# Nanobody changes against a Eubacteriales phage protein

The target is a phage protein from Eubacteriales: MTIYVLHGYADGLIDPIANTDYEKVYEAMKTAYENALDGVTQEDSDREYSFLEGWSATAVVHGEWKEWQIARLEV

The starting nanobody, numbered sequentially along its chain, is: DVQLVESGGGLVHPGGSLRLSCAASGRLDYINSMGWFRQAPGKDREFVAAIKWENDRPYYADSVQGRFTISRDNDKNSVYLQMNSLKPEDTAVYYCAALDYVEEDGFYEPIVYWGRGTQVTVSS

Backbone model:
């Protein structure tokens, strides 16, 4: 059975989110990324190393580095 | 414990150059990337440059694009920042940072480590 796990480092290790449906885990990552960047203006240099990809996301917010990743596990 | 140690900071005139080095020590299981951030007096810390270990792809803040070059040593857990055409606006404490994956309970967890910083001053 394949499960997908969102894990990451955002002011410490996050509580993981797991599901057999990749899209649900991806939407969780996207939501976390978007929430982290809420209030960060386009003129902020932090946006220049902030990006969302299919299996990972990176956000720099007020000089803090946050990282998310989706792992694929066979159980 | 992981420690990041920056070096190469100093005082330079506008238009000058400096090369920053950052060496990681301690147990680093799987480095994903290393980079540089800076904090000027009275400002928030901001991104400067980063390099991905997987493919050596560099990333730069717009304010330093074309003037700074990030690189890494293939034989060491070290990252470098070549800073050319320095401006007074580049004056800041420069911090090295590393994203590492650490094995925990069957997962590799991302963890960000920070150095203590090195001062760069660009002035007449």
């Amino acid at each position: 059975m394949t499960i997908y796990v969102l894990h990451g480092y955002a002011d410490g290790l996050i509580d993981p989110i797991a599901n057999t449906d990749y899209e649900k885990v991806y939407e969780a990552m996207k939501t976390a990324y978007e929430n982290a960047l809420d209030g960060v203006t386009q003129e902020d240099s932090d946006r220049e190393y902030s990006f969302l990809e299919g299996w990972s996301a990176t956000a720099v917010v007020h000089g803090e580095w946050k990282e998310w990743q989706i792992a694929r596990l066979e159980v | 414990d992981v420690q990041l140690v920056e070096s190469g900071g100093g005082l330079v005139h506008p238009g000058g150059s400096l090369r920053l080095s950052c060496a990681a020590s301690g147990r680093l299981d799987y480095i994903n990337s290393m980079g540089w951030f800076r904090q000027a007096p009275g400002k928030d810390r901001e991104f400067v440059a980063a390099i991905k270990w997987e493919n050596d792809r560099p990333y730069y803040a717009d304010s330093v694009q074309g003037r700074f070059t990030i690189s890494r040593d293939n034989d060491k857990n070290s990252v470098y920042l070549q800073m050319n055409s320095l401006k007074p606006e580049d004056t800041a404490v420069y911090y090295c940072a590393a994203l590492d994956y650490v094995e925990e309970d069957g997962f590799y967890e991302p963890i960000v480590y920070w150095g203590r910083g090195t001062q760069v001053t660009v002035s007449s």

All structures and outcomes here are computed rather than measured, so every statement about binding is a prediction.

## Variant 1

Q: How does the nanobody fare with Y108R+P110D?

A: It scores far below the starting design, which remains the reference. In the binder's CDR3, Y108 makes a backbone hydrogen bond to target H7, and P110 rests against target H7, G8 and Y9. The variant cannot be placed reliably. Two new charges and a lost proline may unsettle the loop, but their effects cannot be separated.

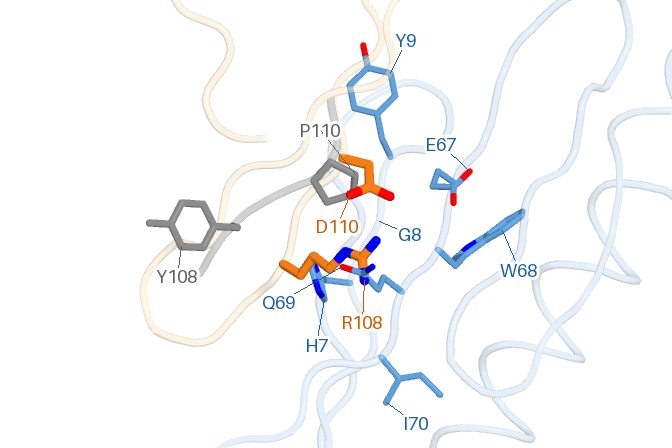
Y108R+P110D overlaid on the reference pose near target H7, G8 and Y9, with old side chains gray, new ones orange and target residues blue. Only one of the repeated predictions is pictured each time, with dashes for its possible hydrogen bonds; only those that persist from model to model count as bonds in the text.

## Variant 2

Q: What does V112H do?

A: Computed binding goes down sharply. V112 in CDR3 touches the rings of target Y9 and W65. Histidine is larger and more polar, which may suit that spot poorly, and the predicted pose becomes uncertain.

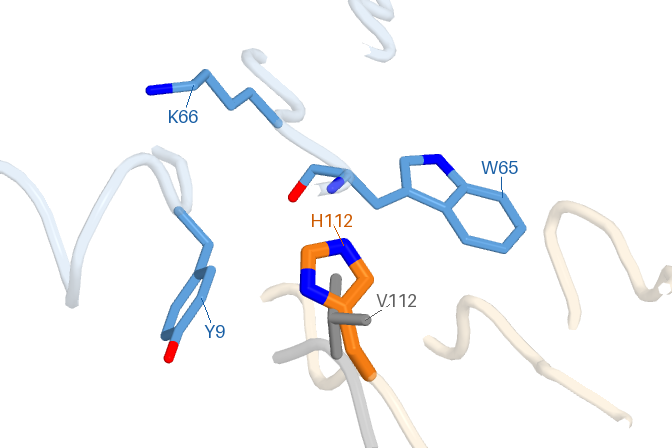
V112H beside target Y9 and W65.

## Variant 3

Q: What follows from Y101F?

A: The variant ranks worse. Y101 in CDR3 lies against target Q69, and phenylalanine yields no dependable pose. Only the hydroxyl is removed, suggesting that a polar tip is useful beside this glutamine.

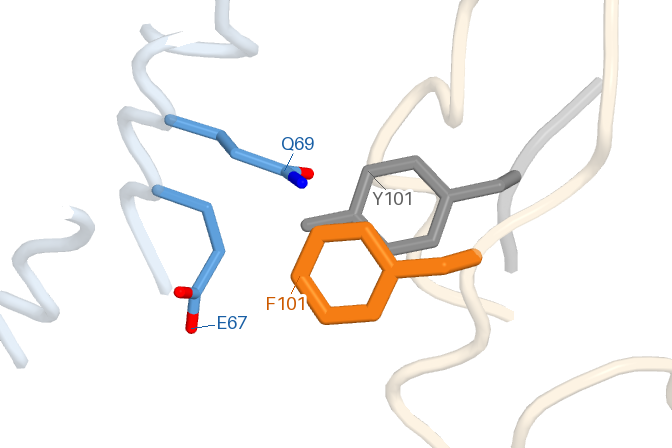
Y101F near target E67 and Q69.

## Variant 4

Q: How does A97N compare?

A: It underperforms badly in silico. A97, at the base of CDR3, touches target W65. A polar amide may crowd a space that suits a methyl group, though the model is too uncertain to show this.

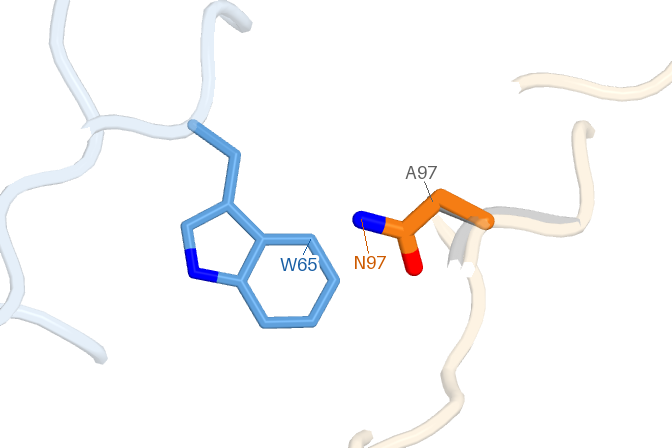
A97N overlaid on the reference pose beside target W65.

## Variant 5

Q: What is the effect of F107V?

A: Computed binding goes up, and this variant becomes the reference. In CDR3, phenylalanine touches target V5 and L73, whereas valine meets target H7. Binder E109 also loses its hydrogen bond to that histidine. A compact hydrophobic side chain may let the loop settle better, although the contacts alone do not explain the gain.

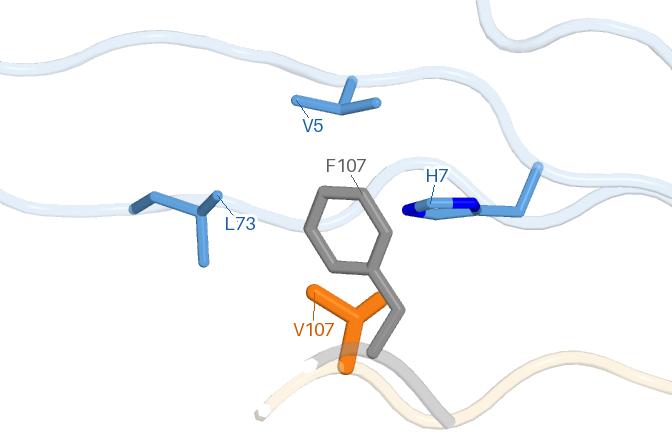
F107V among target V5, H7 and L73.

## Variant 6

Q: Where does E109D rank?

A: It ranks about level with the reference and is not kept. E109 in CDR3 now only grazes target H7 and L13. The shorter aspartate hydrogen-bonds to H7 and touches L13, yet these contacts bring no clear predicted benefit.

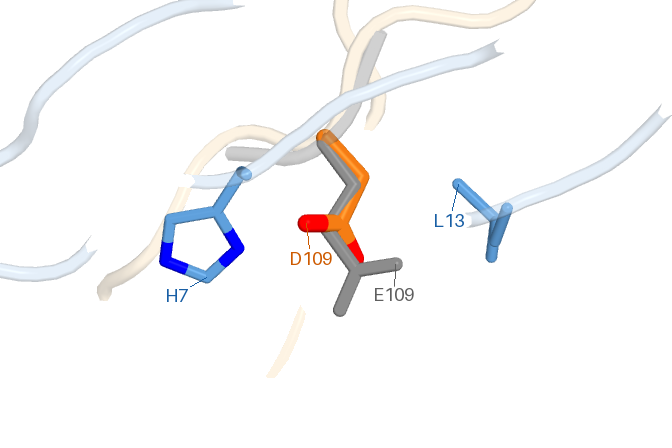
E109D with target H7 and L13.

## Variant 7

Q: What happens with S33D?

A: The variant scores far below the reference. S33 in CDR1 hydrogen-bonds to target Y49 and touches target W65. Aspartate leaves the binding mode unresolved, perhaps because a larger, charged group sits poorly between these rings.

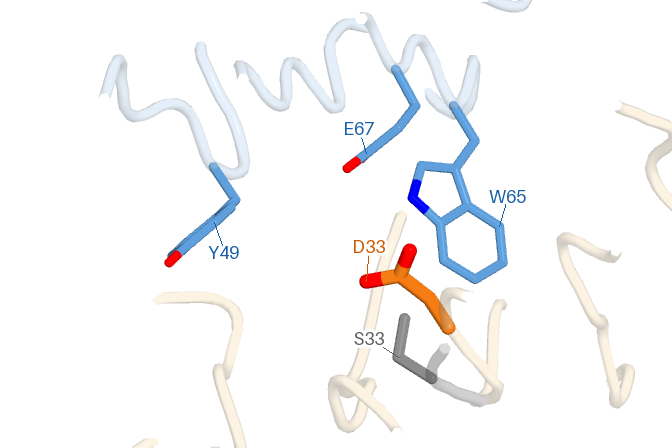
S33D near target Y49, W65 and E67.

## Variant 8

Q: How does S33K+V107T perform?

A: Computed binding falls steeply, and no trustworthy pose emerges. Lysine puts a long, charged chain where serine meets target Y49 and W65. Threonine adds polarity where valine touches target H7. Either change could be responsible.

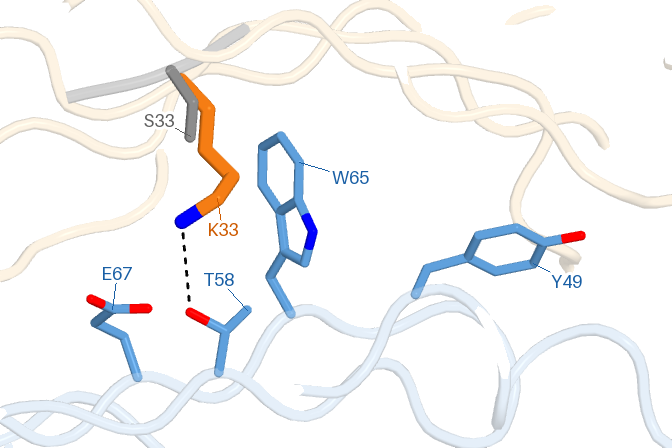
S33K near target Y49, W65 and E67.

## Variant 9

Q: What does Y59W bring?

A: It outperforms the reference in silico and replaces it, with V107 carried along. Like tyrosine, tryptophan at this CDR2 position lies against target Y49 and F51, and it adds a hydrogen bond to the backbone of target D46. Elsewhere, binder F47 gains contact with target V60, and binder V112 forms a backbone hydrogen bond to target Y9. The gain may be spread across these additions.

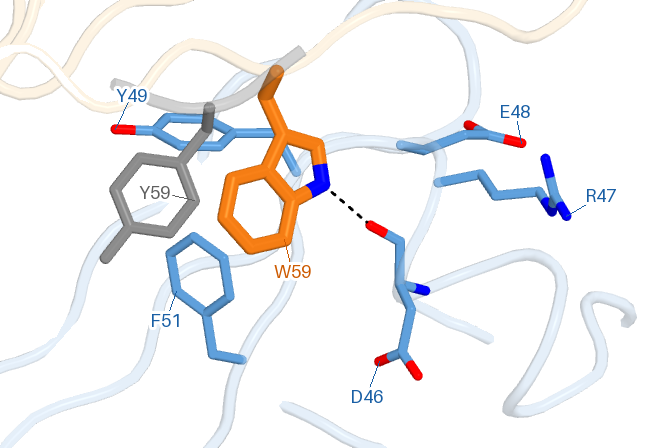
Y59W with target D46, Y49 and F51.

## Variant 10

Q: What comes of S33Q?

A: The variant ranks far worse. Glutamine keeps serine's hydrogen bond to target Y49 and its contact with target W65, and also presses against Y49. Binder D62 gains contact with target E48, and binder Y108 a backbone hydrogen bond to target H7. However, binder F47, K52 and W59 lose their contacts with target E48, Y49 and F51, respectively. The longer side chain seems to fit at its neighbours' expense.

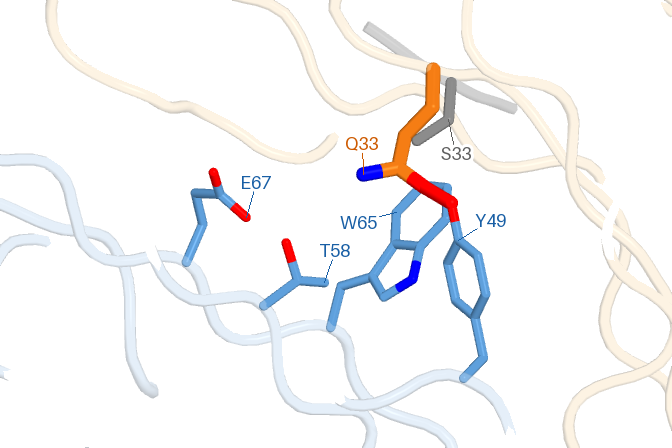
S33Q beside target Y49 and W65.

## Variant 11

Q: How does N32V+L99M score?

A: It scores far below the reference, with an uncertain pose. N32 in CDR1 only brushes target Y49, while L99 in CDR3 sits against target W65 and E67. Flexible methionine might fit less snugly, or valine might reshape CDR1, but neither is tested alone.

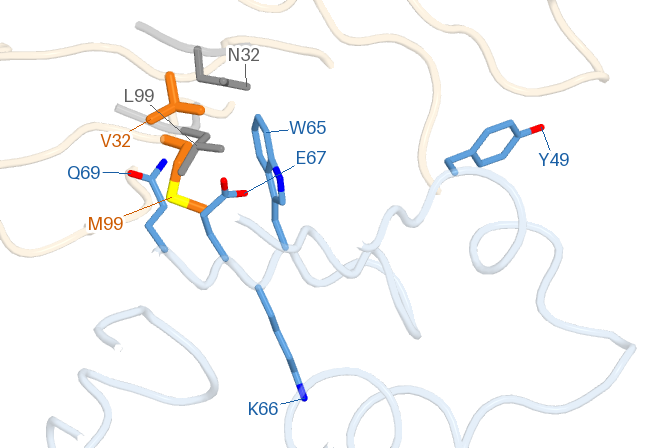
N32V+L99M near target Y49, W65 and E67.

## Variant 12

Q: What is the result of Y101D+P110V?

A: Computed binding drops heavily, and the binder's placement is unclear. In the reference, Y101 hydrogen-bonds to target E67 and touches target Q69, while P110 meets target H7, G8 and E67. Aspartate could repel E67, and valine lacks proline's backbone constraint. Both may contribute.

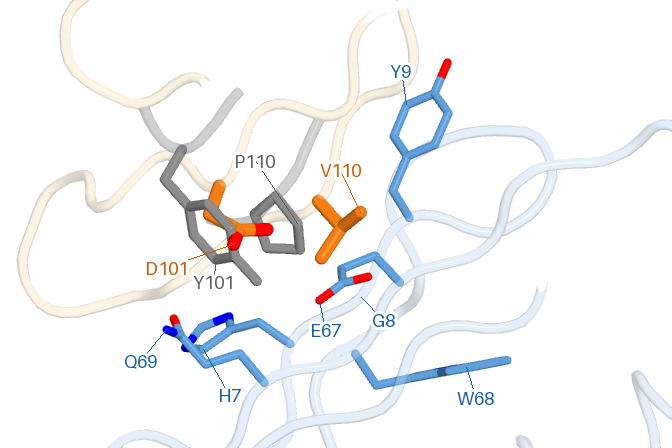
Y101D+P110V overlaid on the reference pose near target H7, G8, E67 and Q69.

## Variant 13

Q: How does I111K fare?

A: It underperforms by a wide margin in silico. I111 in CDR3 rests on the ring of target Y9. Lysine gives no reliable pose, plausibly because a flexible, charged chain is a poor substitute for that hydrophobic contact.

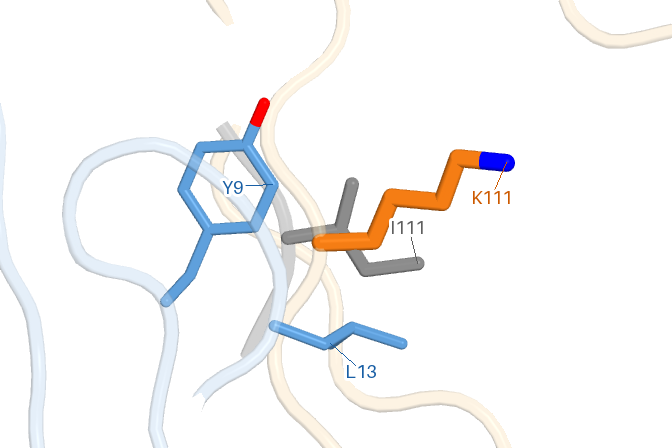
I111K beside target Y9 and L13.

## Variant 14

Q: Where does A98P+E109F land?

A: It ranks far worse, without a settled pose. Both original CDR3 residues make only slight contact, A98 with target W65 and E109 with target H7 and L13. Proline could distort the loop's base, or phenylalanine could be too bulky. The contacts do not identify the cause.

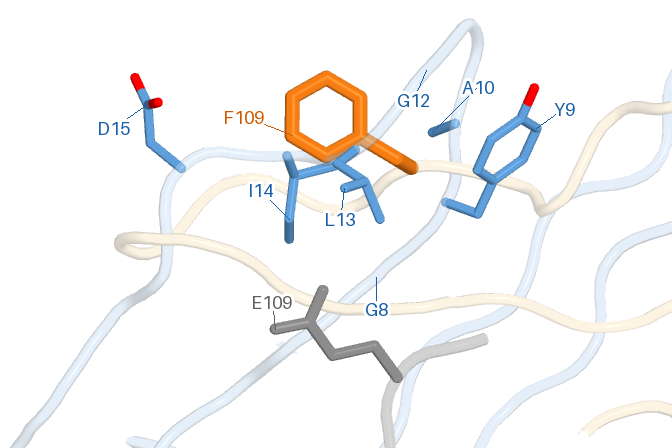
E109F overlaid on the reference pose near target Y9 and L13.

## Variant 15

Q: What does S33Y+A50L do?

A: The variant scores far below the reference and cannot be positioned with confidence. S33 and the CDR2 residue A50 both meet target Y49, with S33 also touching target W65. Enlarging both probably overfills this region, though neither change can be singled out.

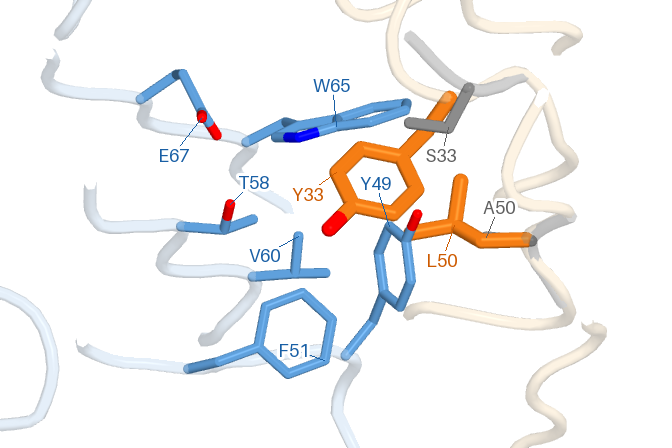
S33Y+A50L overlaid on the reference pose near target Y49, F51 and W65.

## Variant 16

Q: What is the outcome of Y108P?

A: Computed binding goes down sharply, and the pose is doubtful. Y108 only skims target Q69 in the reference, so lost contact explains little. Proline restricts the backbone and removes its amide hydrogen, which may disturb the shape of CDR3.

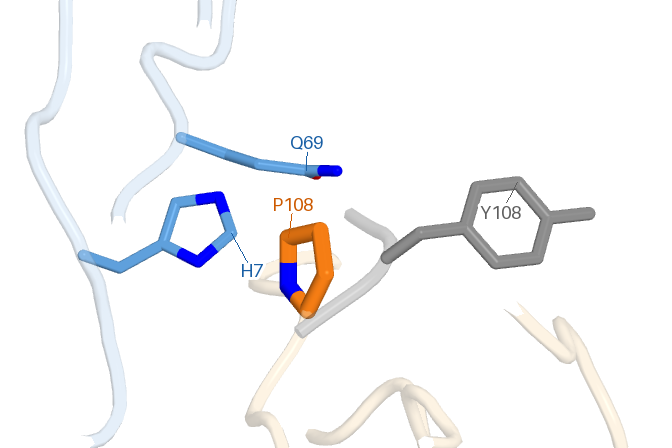
Y108P near target H7 and Q69.

## Variant 17

Q: How does W59Y+E109I compare?

A: It scores above the reference and takes its place. Tyrosine keeps the contacts with target Y49 and F51 but gives up the hydrogen bond to the backbone of target D46. Isoleucine sits against target H7, which glutamate only grazes, and binder Y101 gains a hydrogen bond to target Q69.

This design differs from variant 5 only by E109I, and it outranks variant 9, which itself outranks variant 5. That points to isoleucine as the source of the gain, perhaps through nonpolar contact with the histidine ring.

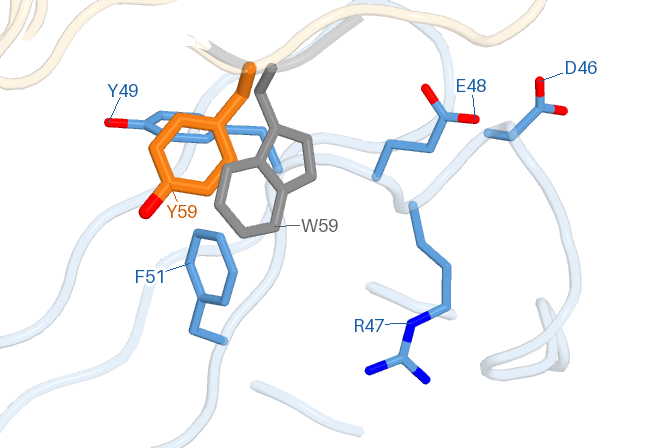
W59Y with target D46, Y49 and F51.

## The resulting design

Variant 17 is the best overall. It differs from the start by F107V+E109I, ranks far better than it and has a confidently predicted interface.

Its sequence is: DVQLVESGGGLVHPGGSLRLSCAASGRLDYINSMGWFRQAPGKDREFVAAIKWENDRPYYADSVQGRFTISRDNDKNSVYLQMNSLKPEDTAVYYCAALDYVEEDGVYIPIVYWGRGTQVTVSS

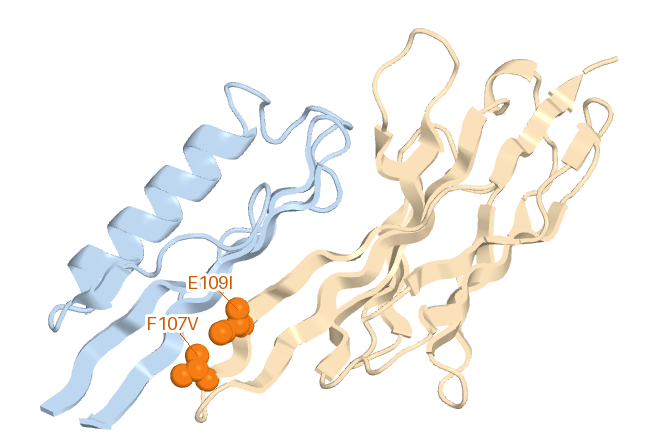
The whole final complex, with the target pale blue, the binder pale orange and the side chains that differ from the start as orange spheres.

## What this target wants

The predictions favor a close, largely hydrophobic fit around the target's aromatic residues. Target W65 is surrounded by binder S33, F37, A97, L99 and V112, and target Y9 meets binder I111 and V112. Target H7 is covered by binder V107, I109 and P110, with branched aliphatic side chains favored at 107 and 109.

Target Y49 and F51 accept either tyrosine or tryptophan at binder position 59. Tryptophan ranks better in the direct comparison but is untested alongside I109. Small serine is favored at binder position 33, and tyrosine at 101, where it hydrogen-bonds to target E67 and Q69. In the binder's framework, F47 touches target Y49 and V60, while R45 hydrogen-bonds to the backbone of target G63 and forms a salt bridge with target E64. Neither is varied here.

The predictions argue against larger or charged side chains at binder position 33, larger polar ones at 97 and 112, lysine at 111, proline at 108 and removal of the Y101 hydroxyl.